# Mutating a nanobody against an archaeal GST N-terminal domain

Our target was an archaeal protein containing a GST N-terminal domain, and the sequence we used may be just one domain of it. The site spanned a helix with several acidic residues, the exposed edge of a β-sheet and the neighboring loops.

The target: MIILYRFLHCSYCDYVQEFMDEHAIIYEVVLVLKDKKPQEVLSTGGTVPVIKDNGKLISDSSKIIAYLRSNHLAKPA

The starting nanobody: QVQLQESGGGLVQAGGSLRLSCAASGTTFSYVRNGWYRQAPGKERELVAGINNRGETIYADSVKGRFTISRDNAKNTVYLQMNSLKPEDTAVYYCAVLESVIPLGPDDAAYWGQGTQVTVSS

This is the structural model for those sequences.
């Protein structure tokens, strides 16, 4: 189960979330408040988006998309 | 900046129906988990129904089979259809944007509407 950690207003988070929706990737959302950041966000540097996939944390939207393409999609020919 | 506006409350006889609406601005409901809570006088605010970003729903046991939560993404609006209403459903109903994956209590809500009164007479 993938968990997306995001702020309410976050263009990079929107991009990651829309990518997962487009590719039918199953995930849950945790809404992060800036004054109550969970350890998953703090331990990766305090920014969003962050995904957690079976305990693995990936931050930065470009790295997240690369991870999802490699691990949750068939690669294009 | 996030605003949640409930409507559709009122007085109804037992066995009747009401449909509550919650229109949002400053957020996109389909990106987050949303829900309806209610608070009767002298009681804690309790979860009634929730809907996640994928459209999956949960209900309190006391309303299962009678209430239906739904979302219209084009209108950025969440609904609560309440059928077979009972006097014990009398409460202020609140729309909420939720923080957690499993919303159990009011601490799991980030944003609240002002509330709409539902009164069910016998």
């Amino acid at each position: 189960m993938i968990i997306l950690y995001r702020f309410l207003h976050c263009s990079y988070c929107d991009y990651v979330q829309e990518f997962m929706d487009e590719h039918a990737i199953i995930y849950e959302v945790v809404l992060v408040l800036k004054d109550k950041k969970p350890q998953e966000v703090l331990s990766t540097g305090g920014t969003v988006p962050v995904i957690k996939d079976n305990g693995k944390l990936i931050s930065d939207s470009s790295k997240i998309i690369a991870y999802l393409r490699s691990n949750h999609l068939a690669k294009p020919a | 900046q996030v605003q949640l506006q409930e409507s559709g409350g009122g007085l109804v006889q037992a066995g009747g129906s009401l449909r509550l609406s919650c229109a949002a601005s400053g957020t996109t409901f389909s990106y987050v988990r949303n829900g309806w809570y209610r608070q009767a006088p002298g009681k804690e605010r309790e979860l009634v129904a929730g809907i996640n970003n994928r459209g999956e729903t949960i209900y309190a046991d006391s309303v299962k089979g009678r209430f239906t939560i739904s979302r219209d993404n084009a209108k950025n609006t969440v609904y609560l259809q309440m059928n077979s209403l009972k006097p014990e459903d009398t409460a202020v109903y609140y729309c909420a944007v939720l923080e957690s994956v499993i919303p159990l209590g009011p601490d799991d809500a980030a944003y609240w509407g002002q509330g709409t009164q539902v009164t069910v007479s016998s």

Nanobody numbering simply runs along the chain, and each mutant was compared with the working design, the best one up to that point. Nothing here was measured: the structures were predicted, and every effect on binding was judged from the modelled interface.

## Thr27→Arg

Introduced into the working design, Thr27→Arg produced a predicted loss in binding. This CDR1 threonine had rested against the target's Leu8. The mutant could not be placed reliably, so we can only suspect that a long, charged side chain suited that hydrophobic spot poorly.

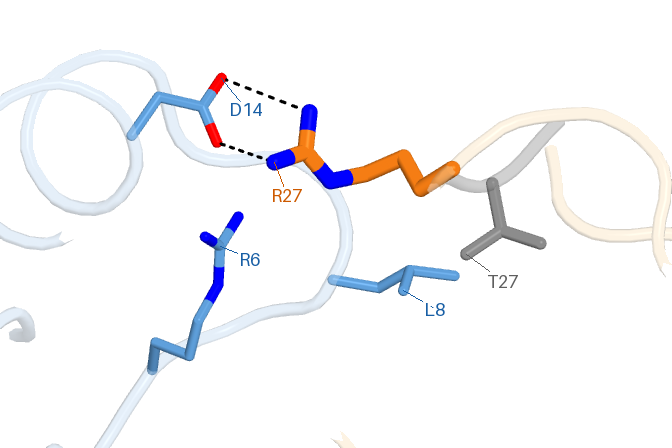
Thr27→Arg near the target's Arg6, Leu8 and Asp14, with the old side chain gray, the new one orange and target residues blue. Throughout, dashed lines are the polar contacts of just the one model drawn; the description keeps to bonds found in a majority of the models.

## Tyr31→Leu + Val101→Arg

With Tyr31→Leu + Val101→Arg present, the binder's hold was expected to loosen. Tyr31, in CDR1, had lain across the target's helix at Asp14, Gln17 and Glu18, hydrogen bonding to the latter two. Val101, in CDR3, had touched the target's Glu28. The new binding geometry was uncertain, and either mutation could have been responsible.

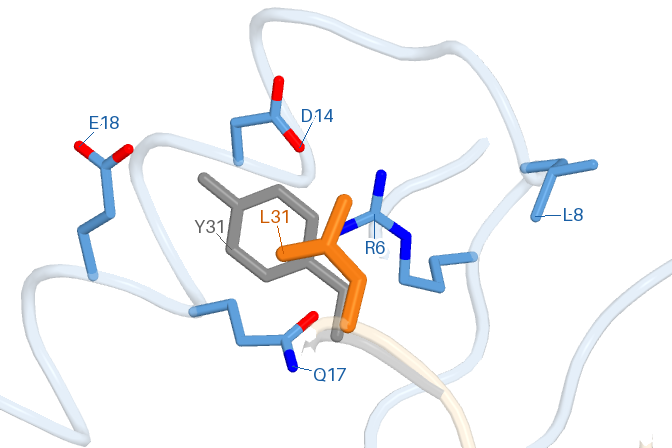
Tyr31→Leu beside the target's Asp14, Gln17 and Glu18.

## Arg54→Asn

Swapping in Arg54→Asn left predicted binding about the same. In CDR2, the arginine had packed against the target's Ile26, hydrogen bonded to its Tyr27 backbone and formed a salt bridge with its Glu28. No dependable structure emerged for the mutant, so why giving these up cost so little remained unexplained.

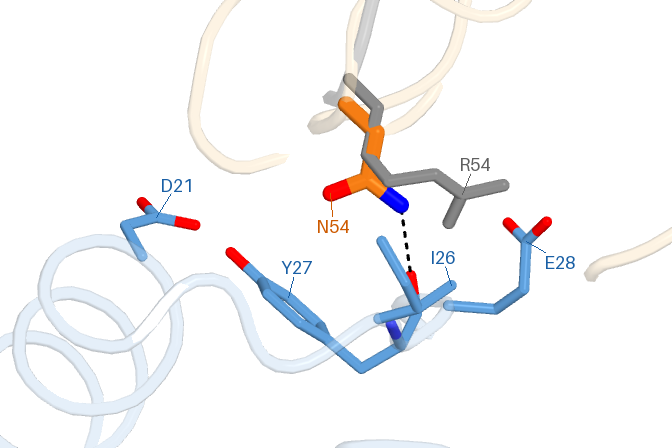
Arg54→Asn near the target's Ile26, Tyr27 and Glu28.

## Glu99→Ile + Val101→Tyr

Glu99→Ile + Val101→Tyr was computed to be neutral for binding. In CDR3, isoleucine kept a backbone-to-backbone hydrogen bond with the target's Leu31, but lost the glutamate's contact with Leu33 and salt bridge to Lys36. Tyrosine reached beyond the target's Glu28 to Ile3 and Val30. Perhaps gain and loss cancelled. We kept neither mutation.

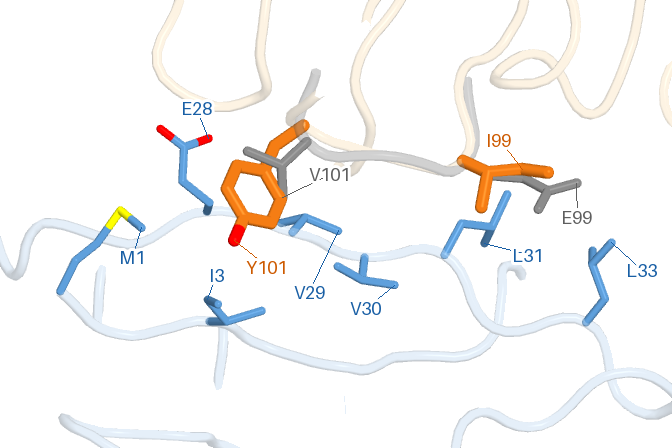
Glu99→Ile + Val101→Tyr by the target's Ile3, Glu28, Val30, Leu31 and Leu33.

## Val101→Asp

The Val101→Asp change hurt predicted binding. The model could not settle on a complex, but valine had sat against the target's Glu28, so an aspartate there would plausibly have been repelled.

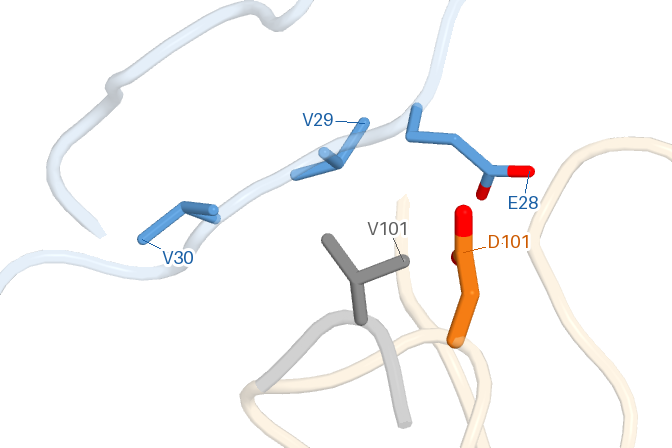
Val101→Asp, laid onto the earlier design's pose, near the target's Glu28, Val29 and Val30.

## Arg33→Asn + Glu99→Leu

Given Arg33→Asn + Glu99→Leu, the model expected improved binding. In CDR1, position 33 traded a salt bridge with the target's Glu28 for a hydrogen bond to its Val29 backbone. Leu99 gave up the bridge to the target's Lys36, but kept the backbone bond and packed against both Leu31 and Leu33, as isoleucine had not. The binder's Glu56 also no longer crowded the like-charged Glu28.

A closer fit along the strand may have outweighed the lost ion pairs, though we could not divide the credit. This became the working design.

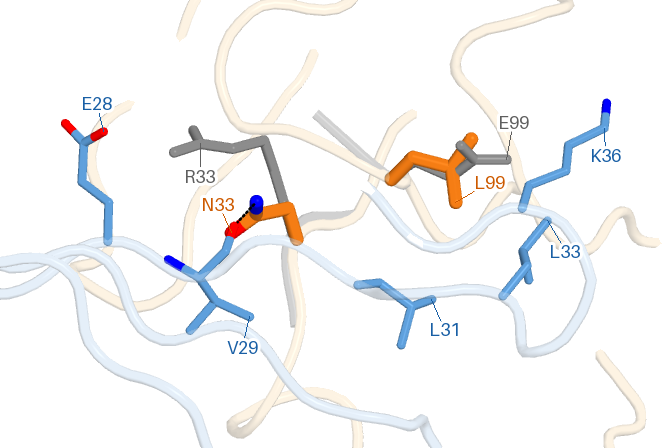
Arg33→Asn + Glu99→Leu with the target's Glu28, Val29, Leu31, Leu33 and Lys36.

## Val101→Tyr

Introduced alone into this working design, Val101→Tyr produced a predicted gain in binding. Where valine had reached only the target's Glu28, the ring also covered Ile3 and Val30, presumably burying more hydrophobic surface. In CDR2, Asn52 and Asn53 picked up hydrogen bonds to the target's Glu28 and Tyr27, respectively, although Glu56 was again close to Glu28. We carried the tyrosine forward.

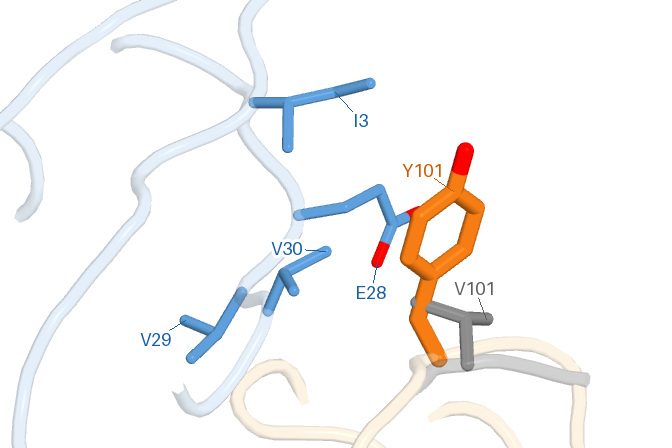
Val101→Tyr against the target's Ile3, Glu28 and Val30.

## Leu99→Lys + Tyr101→Glu

With Leu99→Lys + Tyr101→Glu present, the hold was predicted to loosen sharply. No trustworthy complex was obtained. Both side chains had covered largely hydrophobic surface, around the target's Leu31 and Leu33 and its Ile3 and Val30. Charges probably fitted badly there, especially with the target's Lys36 and Glu28 nearby to repel them.

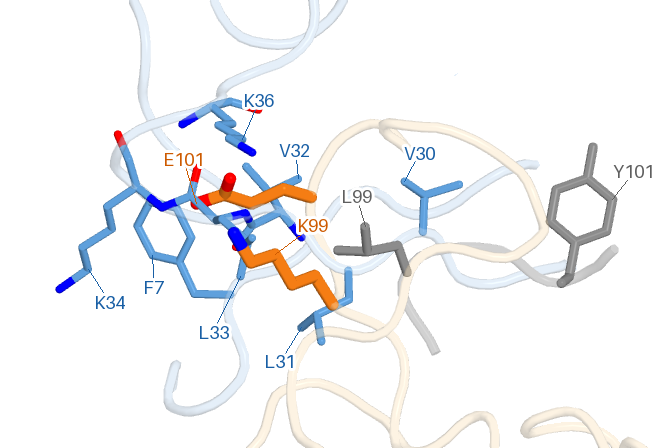
Leu99→Lys + Tyr101→Glu, laid onto the earlier design's pose, near the target's Val30, Leu31, Leu33 and Lys36.

## Ser30→Arg + Asn52→Arg + Arg54→Gln

Swapping in Ser30→Arg + Asn52→Arg + Arg54→Gln gave a stronger predicted binder. In CDR1, serine had only grazed the target's Gln17, whereas arginine formed salt bridges with Glu18 and Asp21. Arg52 replaced a hydrogen bond to the target's Glu28 with packing and a salt bridge.

Gln54 gave up its predecessor's bridge to Glu28 and contact with Ile26. It lay against the target's Tyr27, hydrogen bonding to Asp21 and the backbones of Ile25 and Tyr27. Together, the mutations seemed to distribute positive charge better over this acidic surface, and all three entered the working design.

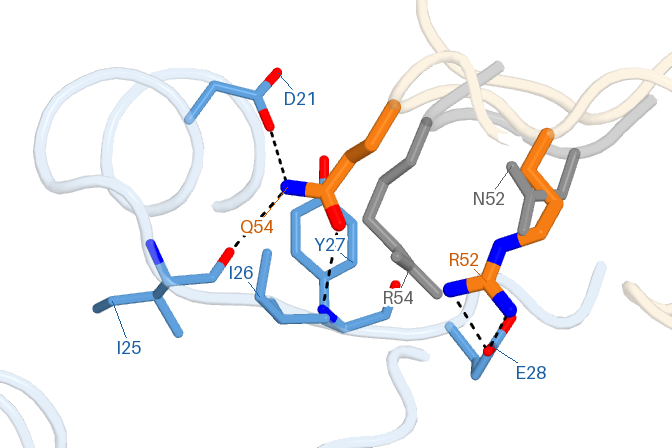
Arg54→Gln + Asn52→Arg by the target's Asp21, Ile25, Tyr27 and Glu28.

## Phe29→Leu + Glu56→Arg

Phe29→Leu + Glu56→Arg was predicted to be favorable for binding. Position 29, in CDR1, made no lasting target contact before or after. Glu56 had none at this stage either, but arginine reached the target's Glu28 to form a salt bridge. The binder's Arg30 meanwhile let go of Glu18 and kept Asp21. The charge reversal was the likelier cause of the gain, though it was never tested alone. We kept both.

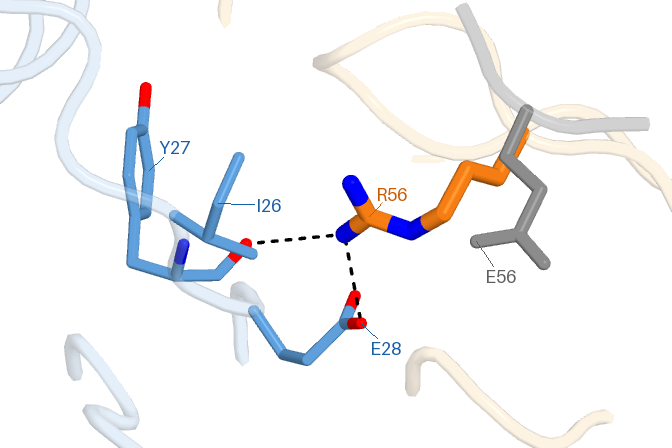
Glu56→Arg near the target's Ile26, Tyr27 and Glu28.

## Arg30→Leu + Gln54→Tyr + Ala110→Leu

The Arg30→Leu + Gln54→Tyr + Ala110→Leu change hurt modelled binding. Leu30 lost the bridge to the target's Asp21 and just brushed Gln17. Tyr54 packed along the target's Ile25 to Tyr27, but of glutamine's hydrogen bonds kept only that to the Ile25 backbone. Leu110, in CDR3, met the target's Leu33 more fully than alanine had, while the binder's Tyr101 slipped off Ile3. Extra packing apparently did not repay the lost polar contacts.

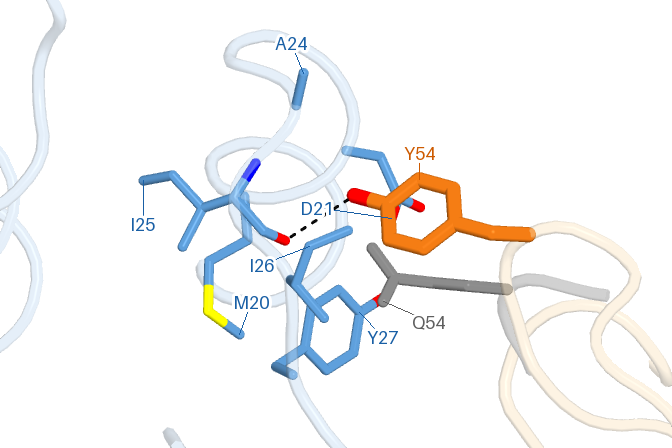
Gln54→Tyr beside the target's Asp21, Ile25, Ile26 and Tyr27.

## Arg30→Leu + Gln54→Gly

Given Arg30→Leu + Gln54→Gly, the model expected diminished binding. Neither new residue held on to the target. As in the previous mutant, the binder's Asn53 left the target's Val29 and shifted its hydrogen bond to the Tyr27 backbone. Both mutants abandoned the target's Asp21, suggesting that it mattered, but since both carried Leu30, we could not isolate position 54.

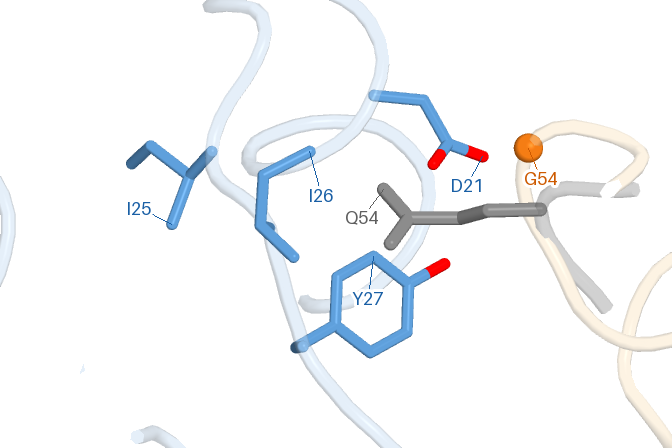
Gln54→Gly near the target's Asp21, Ile25 and Tyr27.

## Tyr31→Lys + Asn33→Asp + Asp108→Gly

Introduced into the working design, Tyr31→Lys + Asn33→Asp + Asp108→Gly produced a computed loss in binding. Lysine gained a salt bridge with the target's Asp14 and kept contact with Arg6 and a backbone bond to Gln17, but lost the ring's packing on Gln17 and Glu18 and its hydrogen bond to Glu18.

Asp33 lost the bond to the target's Val29 backbone, perhaps because aspartate lacks asparagine's side-chain donor. The binder's Arg30 also parted from Asp21, while position 108, in CDR3, made no persistent contact either way. The new ion pair seemingly could not cover these losses.

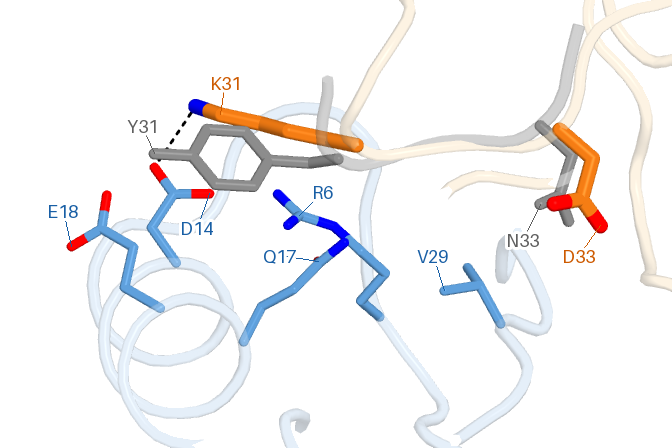
Tyr31→Lys + Asn33→Asp with the target's Asp14, Gln17, Glu18 and Val29.

## Arg56→Val + Leu99→Val + Tyr101→Phe

With Arg56→Val + Leu99→Val + Tyr101→Phe present, the modelled hold loosened. Val56 lost the bridge to the target's Glu28, as did the unchanged Arg52. Val99, β-branched like isoleucine, kept the backbone bond but no longer packed against the target's Leu31 and Leu33. Phe101 only skimmed the target's Val29, where tyrosine had covered Met1, Ile3, Glu28 and Val30. With so much changing, we could not blame the missing hydroxyl alone.

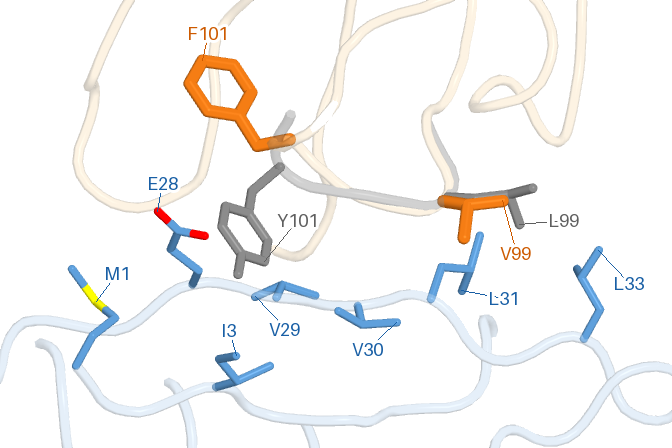
Leu99→Val + Tyr101→Phe by the target's Ile3, Val29, Val30, Leu31 and Leu33.

## Tyr111→Trp

Swapping in Tyr111→Trp left the nanobody predicted to bind much like the working design. The larger CDR3 ring kept tyrosine's contact with the target's Leu8 and added Leu31, for no evident benefit. Tyrosine stayed.

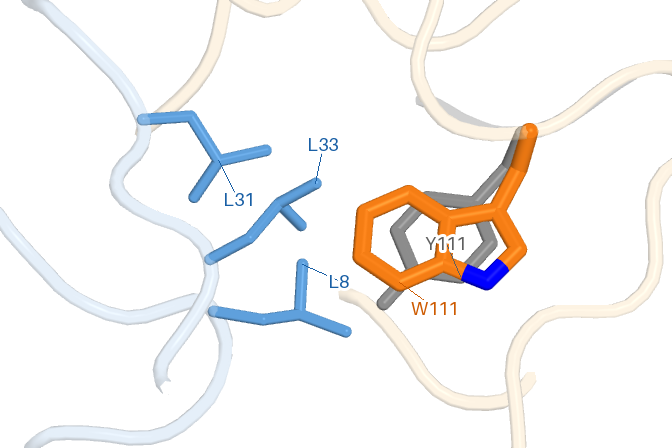
Tyr111→Trp near the target's Leu8, Leu31 and Leu33.

## Tyr31→Phe

Tyr31→Phe was neutral for predicted binding. Phenylalanine still covered the target's Asp14, Gln17 and Glu18 and kept the backbone bond to Gln17, though it lost the Glu18 hydrogen bond and the Arg6 contact. The binder's Arg30 switched partners from Asp21 to Glu18. The ring therefore seemed to matter more than its hydroxyl. We left the working design unchanged.

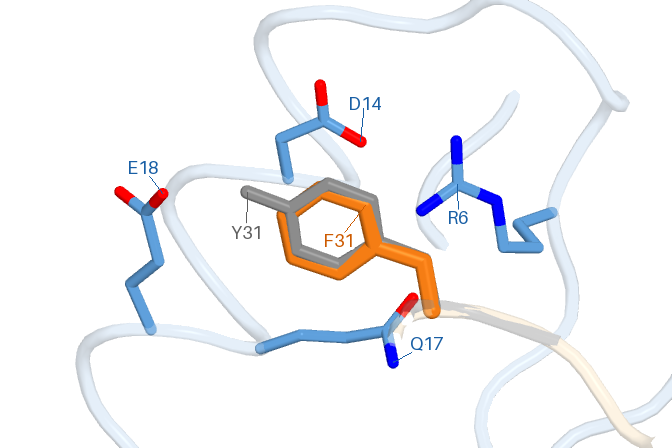
Tyr31→Phe against the target's Asp14, Gln17 and Glu18.

## What this target wanted from a binder

The best design carried Phe29→Leu + Ser30→Arg + Arg33→Asn + Asn52→Arg + Arg54→Gln + Glu56→Arg + Glu99→Leu + Val101→Tyr. Its interface was modelled with confidence, and its predicted binding was far better than at the start.

Its sequence: QVQLQESGGGLVQAGGSLRLSCAASGTTLRYVNNGWYRQAPGKERELVAGIRNQGRTIYADSVKGRFTISRDNAKNTVYLQMNSLKPEDTAVYYCAVLLSYIPLGPDDAAYWGQGTQVTVSS

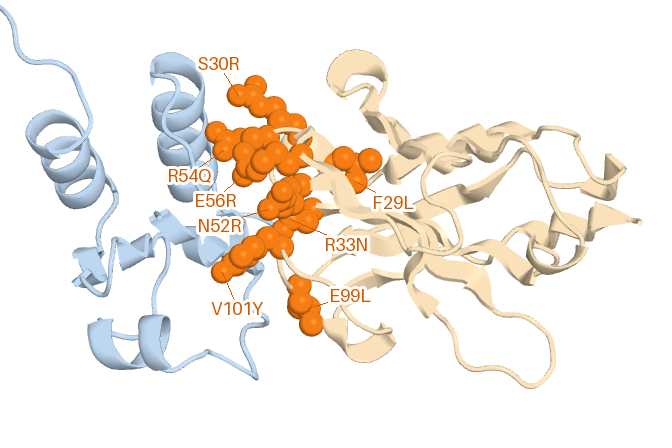
The final complex, with the target pale blue, the binder pale orange and side chains that differ from the start as orange spheres.

So what did the predictions favor? Against the target's acidic residues, they favored arginine at binder position 30, facing Asp21, and at 52 and 56, facing Glu28. Along the target's backbone they favored neutral amides, with Asn33 bonding to Val29 and Gln54 to Ile25 and Tyr27. Most of these arrived in groups, so their individual worth remained uncertain.

On the hydrophobic patches, they favored Leu99 against the target's Leu31 and Leu33, and Tyr101 over Ile3 and Val30, the one gain traced to a single mutation. An aromatic ring at binder position 31 suited the helix, and tyrosine or tryptophan at 111 served equally beside the target's Leu8.

The things to avoid, by these predictions, were arginine at binder position 27 and acid at 101. Less certainly, they also argued against other charges at 99 or 101, β-branched residues at 99, and giving up the ring at 31 or the polar contacts with the target's Asp21.